# Mutating a minibinder against a pentapeptide repeat protein

The target is a pentapeptide repeat-containing protein from Wenyingzhuangia.

Target sequence: MEDYFDEVVFTHKDFLYKEFPKGEYEQCTFQNVDFLNANLTKCTFIDCDFVDCNFSNAKLRDVTFINANFSNCKMLGMHFNECNSFGFSMSFENCQLNDSSFYQVQLKGTKFVNSKLVSVDFSKADLTNAILSQCDLLNATFEQTLLVHTDFRTSVHYNINPEKNNIKGAKFSLSSVAGLLNVYKIAIDETS

Starting binder sequence: MARKKMTPEQIRRRRDEYFAIAFAEGMDPEEAIEQVTRAMGEKPTPESLRRYRALLYEFLARQ

The predicted pose of the binder on its target:
């Protein structure tokens, strides 16, 4: 192991020259840190909180995320599918995840709260028991996705083909459930 | 910012957490030994796997 940080609070001042120590971070908090285009390859984050950070286009190859919590983060175009799968777990609140990939990622029980998931790839992901609360899923892709007991009741703009995804026990609001019907090319009357 | 190495106690606690994760993910003991060896940053060899098997036994004894 290279460097080890335990229970450290990092801020913008700690990375002024965008030097990101490769190593392991446990129980650390990253407040207002600029990770734009950062190379985080093989870094480990365990029980870490990221608040007001910008991760857009960061390189995630072989990054370990175990119980990583993101709040108010800009995370455009992230390739979570390149992360180490061992222990992979995280949560998102008030995050912008547009254009990111969770292709084939294990997301059981994951919480996405008040987050933008526009054009996110969830193909072949496991979202069993996940909660997507108040999320915008416009153009998000669901193909061969496990959506068993997944909670979409407060999310909008999803387009999910029930014949290509496992939706057993998934929860939807009446107001947005039409997002399951686009495959059938039916007419839905808004005024009767 | 201060850089440091993990203490032996921190290493043991990390390894215990990784064994717990492996079993929570449904791995059997032999799979857990290999995956935790890799997660701790070690190459799985007959020697490292034998050592981590002993460490698994110690973990189970503390549960």
């Amino acid at each position: 192991m290279e460097d080890y940080f335990d229970e450290v609070v990092f801020t913008h001042k700690d990375f002024l020259y965008k030097e990101f120590p490769k190593g392991e971070y446990e129980q650390c908090t990253f407040q207002n840190v600029d990770f734009l285009n950062a190379n985080l390859t093989k870094c480990t984050f365990i029980d870490c909180d990221f608040v007001d950070c910008n991760f857009s286009n960061a390189k995630l190859r072989d990054v370990t995320f175990i119980n990583a919590n993101f709040s108010n983060c800009k995370m455009l175009g992230m390739h979570f599918n390149e992360c180490n799968s061992f222990g992979f777990s995280m949560s998102f609140e008030n995050c912008q995840l547009n254009d990111s990939s969770f292709y084939q990622v294990q997301l059981k029980g994951t919480k996405f709260v008040n987050s933008k998931l526009v054009s996110v790839d969830f193909s072949k992901a496991d979202l069993t028991n996940a909660i997507l609360s108040q999320c915008d899923l416009l153009n998000a892709t669901f193909e061969q996705t496990l959506l068993v007991h997944t909670d979409f009741r407060t999310s909008v703009h999803y387009n999910i083909n029930p014949e290509k995804n496992n939706i057993k026990g998934a929860k939807f609001s009446l107001s947005s459930v039409a997002g399951l019907l686009n495959v059938y090319k039916i007419a839905i009357d808004e005024t009767s | 910012m201060a850089r440091k190495k993990m203490t032996p106690e921190q290493i043991r606690r990390r390894r215990d957490e990784y064994f717990a994760i492996a079993f929570a993910e449904g791995m059997d003991p032999e799979e857990a030994i290999e995956q935790v060896t890799r997660a701790m940053g070690e190459k799985p060899t007959p020697e490292s796997l034998r050592r981590y098997r002993a460490l698994l036994y110690e973990f189970l004894a503390r549960q």

Nothing here is measured: all structures and effects on binding are computed predictions.

1. The mutation E17->R is predicted to strengthen binding greatly. In the binder's first helix, E17 sits near the target's E26 and D47, which share its negative charge. Arginine reverses that charge and forms a salt bridge with D47, so the gain probably comes from turning repulsion into attraction. Binder A22 also comes to rest against target F86. This design becomes the parent sequence.

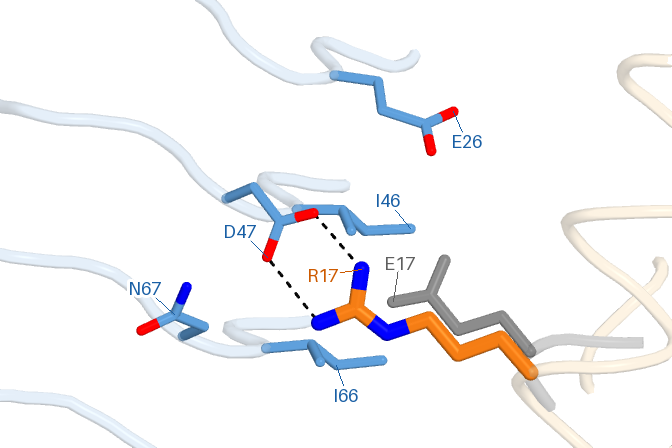
E17->R with target E26, I46, D47, I66 and N67, the old side chain in gray, the new in orange and target residues in blue. Here and below, any dashes link polar atoms that lie close in one sampled model; a bond that most other predictions lack is treated as absent in the text.

2. With A2->I, R14->Y and I21->S, predicted binding is far weaker, and the mutations are dropped. The binder can no longer be placed reliably, leaving only the old contacts as clues. A2, in its N-terminal loop, merely grazes the target. In the first helix, however, R14 pairs with target E24 and E26 and leans on I46, while I21 covers target I66, F86 and G87. Losing either the charge or the nonpolar cover could be responsible.

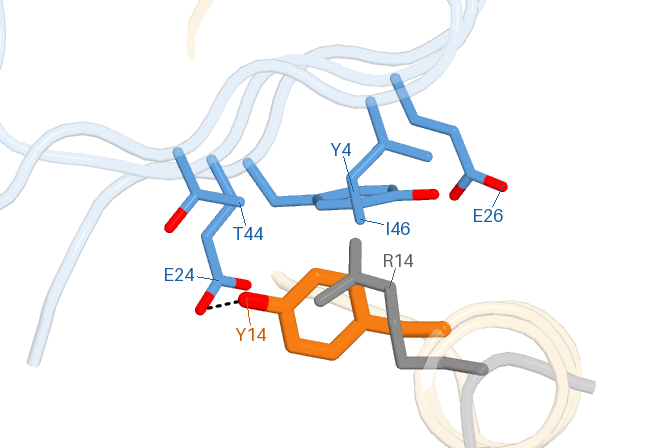
R14->Y with target Y4, E24, E26, T44 and I46.

3. A22->F, in the first helix, comes out far behind in the prediction and is not kept. Both side chains touch target F86, but with phenylalanine present, binder M27 and Q35 lose that ring and binder E25 loses its hydrogen bond to the backbone of target G87. The added bulk seems to crowd out its neighbours. New polar contacts from binder R13 to target Y4, D6 and E26 do not compensate.

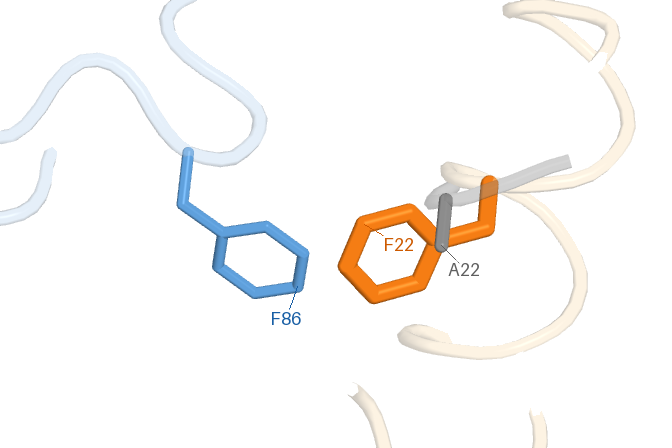
A22->F beside target F86.

4. Together, I33->V, A39->S and Y57->D give a better predicted binder. Position 39, in the second helix, lies against target F86 as either alanine or serine. Position 33 in the same helix and position 57 in the third make no lasting contact before or after. The contacts do not explain the gain, and no single mutation can be credited. All three join R17 in the parent sequence.

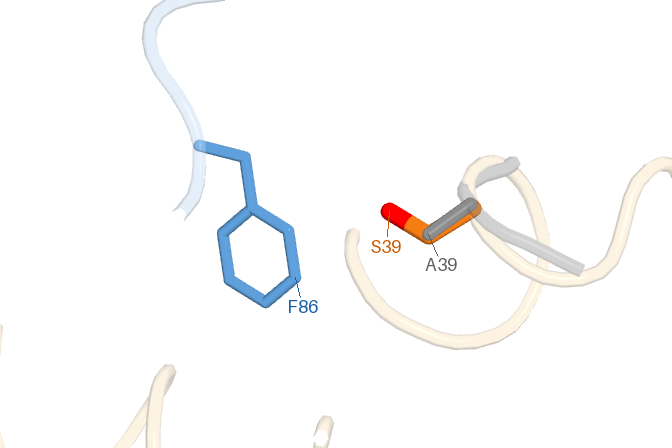
A39->S beside target F86.

5. M27->W is predicted to weaken binding. From the loop between the binder's first two helices, methionine reaches target F86, whereas tryptophan finds no stable partner. A flexible chain may fit beside this ring more easily than a broad, rigid indole. M27 stays.

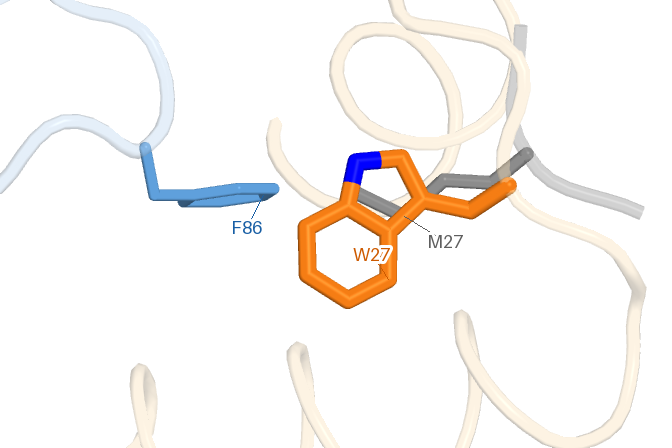
M27->W with target F86.

6. R3->L, in the N-terminal loop, is predicted to be harmless. Leucine gives up the salt bridge to target D3, and binder M1 leaves target F5, F10 and D14, while binder K5 meets the target's own M1. These contacts at the binder's tip appear to count for little. With no gain, the parent sequence stands.

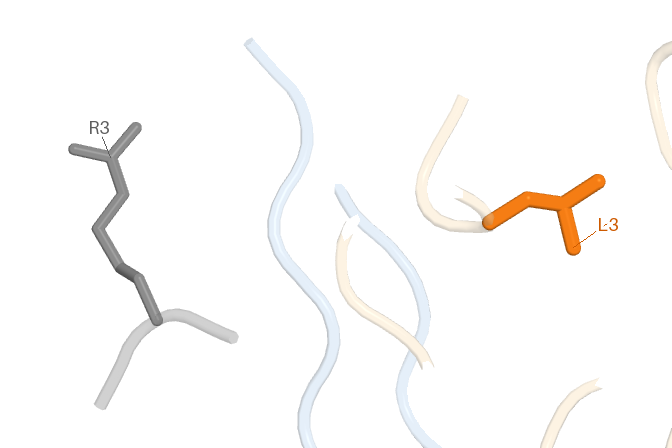
R3->L, with the old binder laid onto the new pose and no target residue near enough to draw.

7. The design carrying A2->L, Y18->I and I21->L is a much poorer predicted binder and is set aside. Y18, in the first helix, spans target I46, I66 and F86, but the shorter isoleucine reaches only F86. L21 keeps target I66 and F86 while losing G87, and binder position 2 remains peripheral. The backbone hydrogen bond from binder K4 to target Y4 also disappears, as does the contact of binder S39 with target F86. Reduced cover of the hydrophobic patch is a plausible cause, though the mutations are not separated.

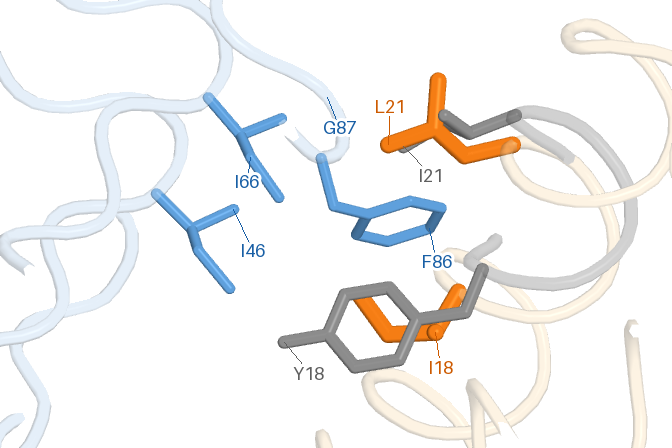
I21->L and Y18->I with target I46, I66, F86 and G87.

8. Combining R14->Q, R17->I and M27->F is predicted to be very harmful, and none is retained. Binder Q14 still lies against target I46 and hydrogen-bonds to E24, but a neutral amide cannot keep the salt bridges to E24 and E26. Binder I17 likewise forfeits the bridge to target D47. Since F27 preserves the binder's contact with target F86, the likelier cause is the removal of positive charge opposite an acidic surface.

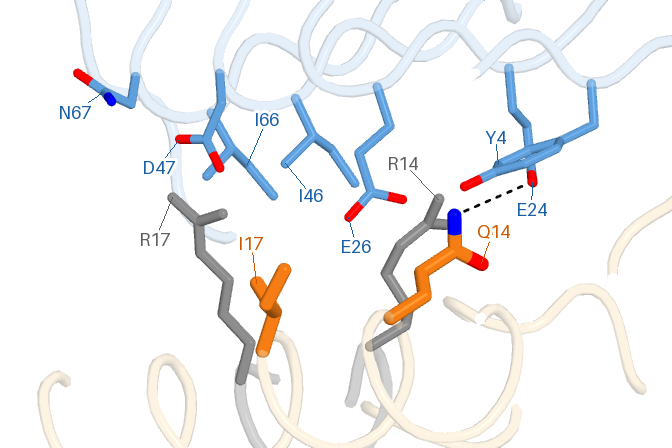
R14->Q and R17->I with target residues including E24, E26, I46 and D47.

9. A22->S leaves predicted binding about the same. Alanine rests on target F86, and serine only brushes it. Set beside design 3, this suggests that small size matters more here than the contact itself. The parent sequence keeps alanine.

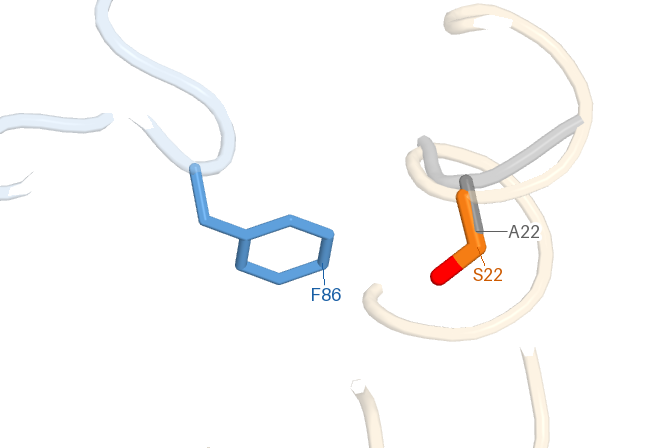
A22->S beside target F86.

10. L55->Y comes out level in the prediction and is not adopted. Neither side chain at this third-helix position engages the target steadily, which probably explains why an added ring and hydroxyl make so little difference.

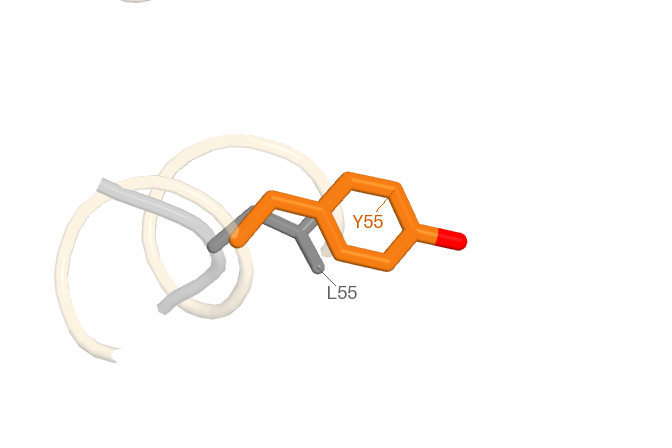
L55->Y, with no target residue near enough to draw.

11. Predicted binding holds steady with Q35->I. Glutamine and isoleucine both reach from the second helix to target F86, so making this contact more hydrophobic apparently adds nothing. Q35 remains in the parent sequence.

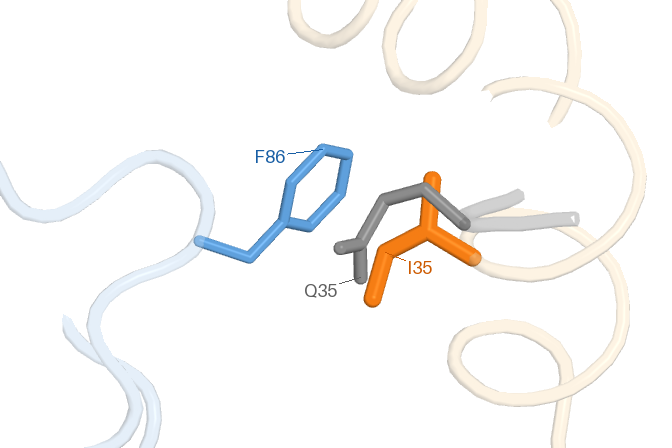
Q35->I beside target F86.

12. R14->S is predicted to weaken binding sharply. Arginine's charged tip pairs with target E24 and E26, and its long side chain lies against target I46; serine only skims E24. Binder R13 and R17 both take up salt bridges to E26, and R17 reaches I46, yet these substitutes fall short. Binder S39 also loses target F86. This single mutation isolates R14, which is kept, and suggests that the placement of the charge matters as well as its presence.

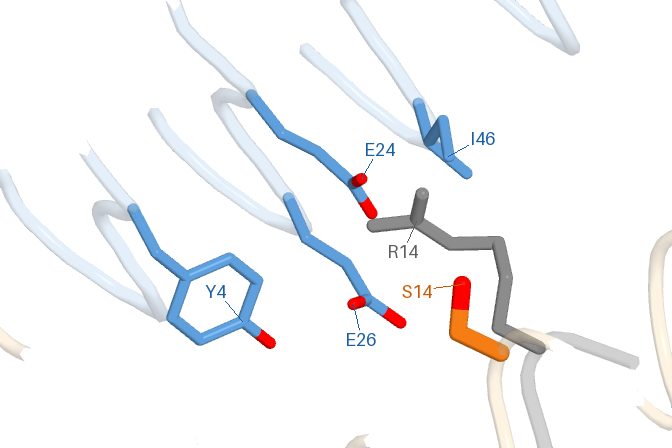
R14->S with target Y4, E24, E26 and I46.

13. A design with K4->N, M6->Q and R17->I comes out behind in the prediction and is discarded. In the binder's N-terminal loop, N4 loses the backbone hydrogen bond to target Y4 and the salt bridge to target D6, while Q6 stays against Y4. Binder I17 cannot pair with target D47, and binder R14 lets go of target E26, although binder R13 bridges to both acids. The loss of R17 fits designs 1 and 8 as an explanation, but its share is not isolated here.

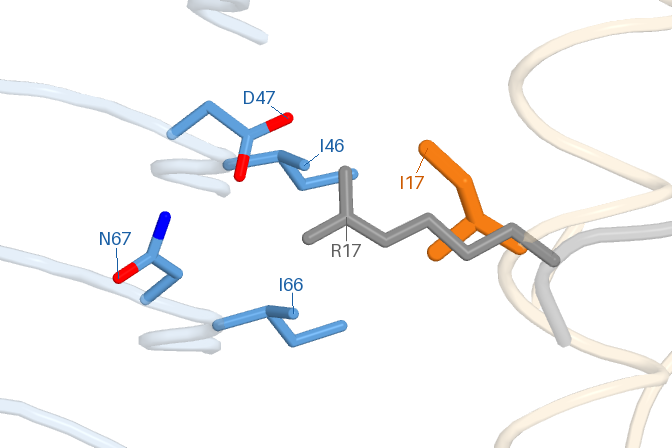
R17->I with target I46, D47, I66 and N67.

14. R12->Q is predicted to be neither helpful nor harmful, and the parent sequence is unchanged. Although it shares the first helix with R14 and R17, position 12 has no persistent target contact as either residue. Positive charge seems to matter only where it meets the target's acids.

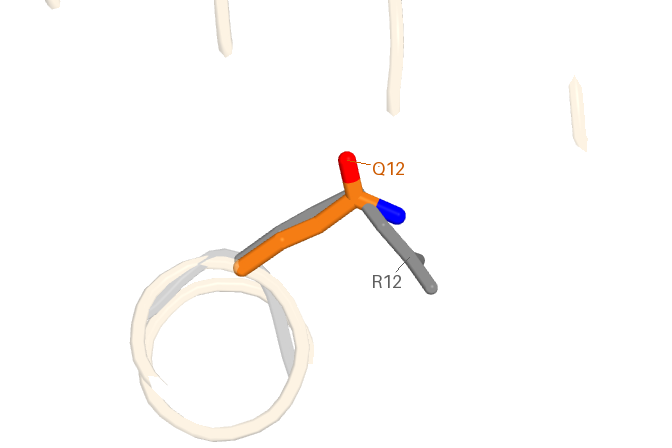
R12->Q, with no target residue close enough to be shown.

15. With M1->N, R3->K and K4->P, predicted binding is essentially unchanged, and the mutations are not carried forward. Binder position 1 releases target F5, F10, D14 and F15, and position 3 releases target D3. Proline, lacking both a backbone NH and a charge, retains only a light touch on target Y4 in place of lysine's hydrogen bond to it and salt bridge to target D6. As in design 6, the binder's tip looks dispensable despite its many contacts.

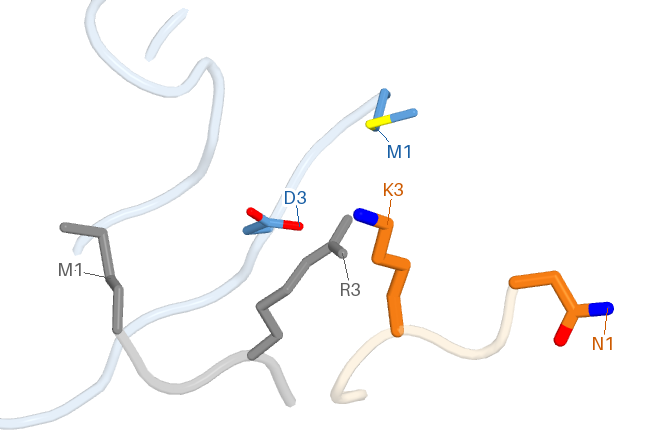
M1->N and R3->K with target M1 and D3, the old binder laid onto the new pose.

16. R3->K, Q10->H and R14->F together make a far poorer predicted binder, and all are dropped. No dependable bound arrangement emerges, so the new contacts are unknown. In the parent sequence, first-helix Q10 lies against target Y4 and hydrogen-bonds to target D6. Since R3->K is tolerated in design 15, and every design lacking R14 fares badly, an uncharged ring facing target E24 and E26 is the leading suspect, though H10 may contribute.

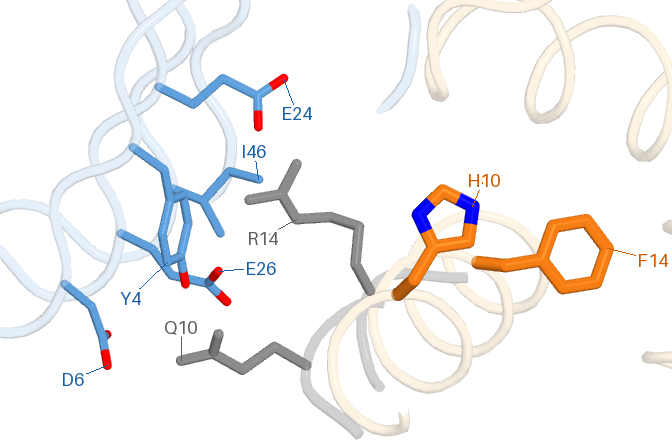
R14->F and Q10->H with target Y4, D6, E24, E26 and I46, the variant laid onto the earlier design's pose.

17. Y18->E is predicted to be strongly harmful and is not kept. Glutamate still reaches target F86 but loses I46 and I66, just as isoleucine does in design 7. Because a nonpolar and a charged replacement lose the same contacts, the reach of the tyrosine ring is probably what counts. Negative charge on a hydrophobic patch may add to the cost.

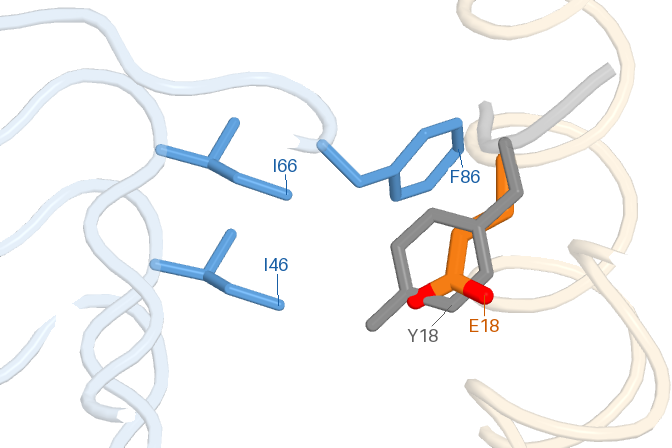
Y18->E with target I46, I66 and F86.

The best design overall is design 4, which carries E17->R, I33->V, A39->S and Y57->D. Its predicted binding is far stronger than that of the starting binder, and its interface is modelled with confidence.

Final sequence: MARKKMTPEQIRRRRDRYFAIAFAEGMDPEEAVEQVTRSMGEKPTPESLRRYRALLDEFLARQ

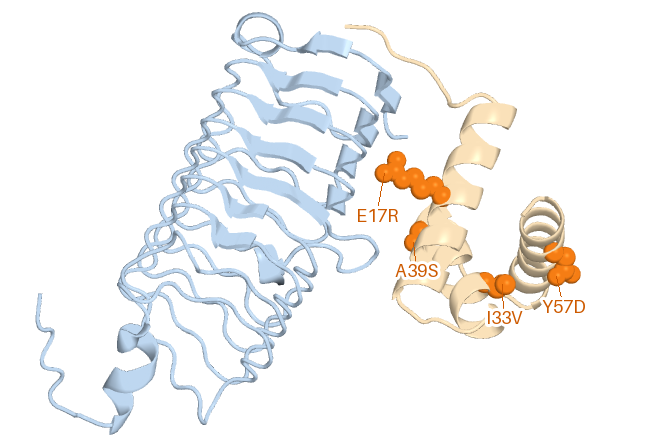
The whole final complex, with the target pale blue, the binder pale orange and the side chains that differ from the start as orange spheres.

The predictions favor a binder whose first helix meets the target's acids with positive charge and its hydrophobic patch with broad cover. That means arginine at 14 for target E24 and E26, arginine at 17 for target D47, and tyrosine at 18 across target I46, I66 and F86. Isoleucine at 21 is worth keeping, although it is changed only alongside other mutations. Around target F86, they favor a small residue at binder position 22 and methionine over tryptophan at 27, while 35 accepts glutamine or isoleucine. Binder V33, S39 and D57 are supported only as a group, and the N-terminal tip and positions 12 and 55 tolerate change. The predictions argue against acids at binder positions 17 and 18, neutral replacements for R14, and a bulky ring at 22.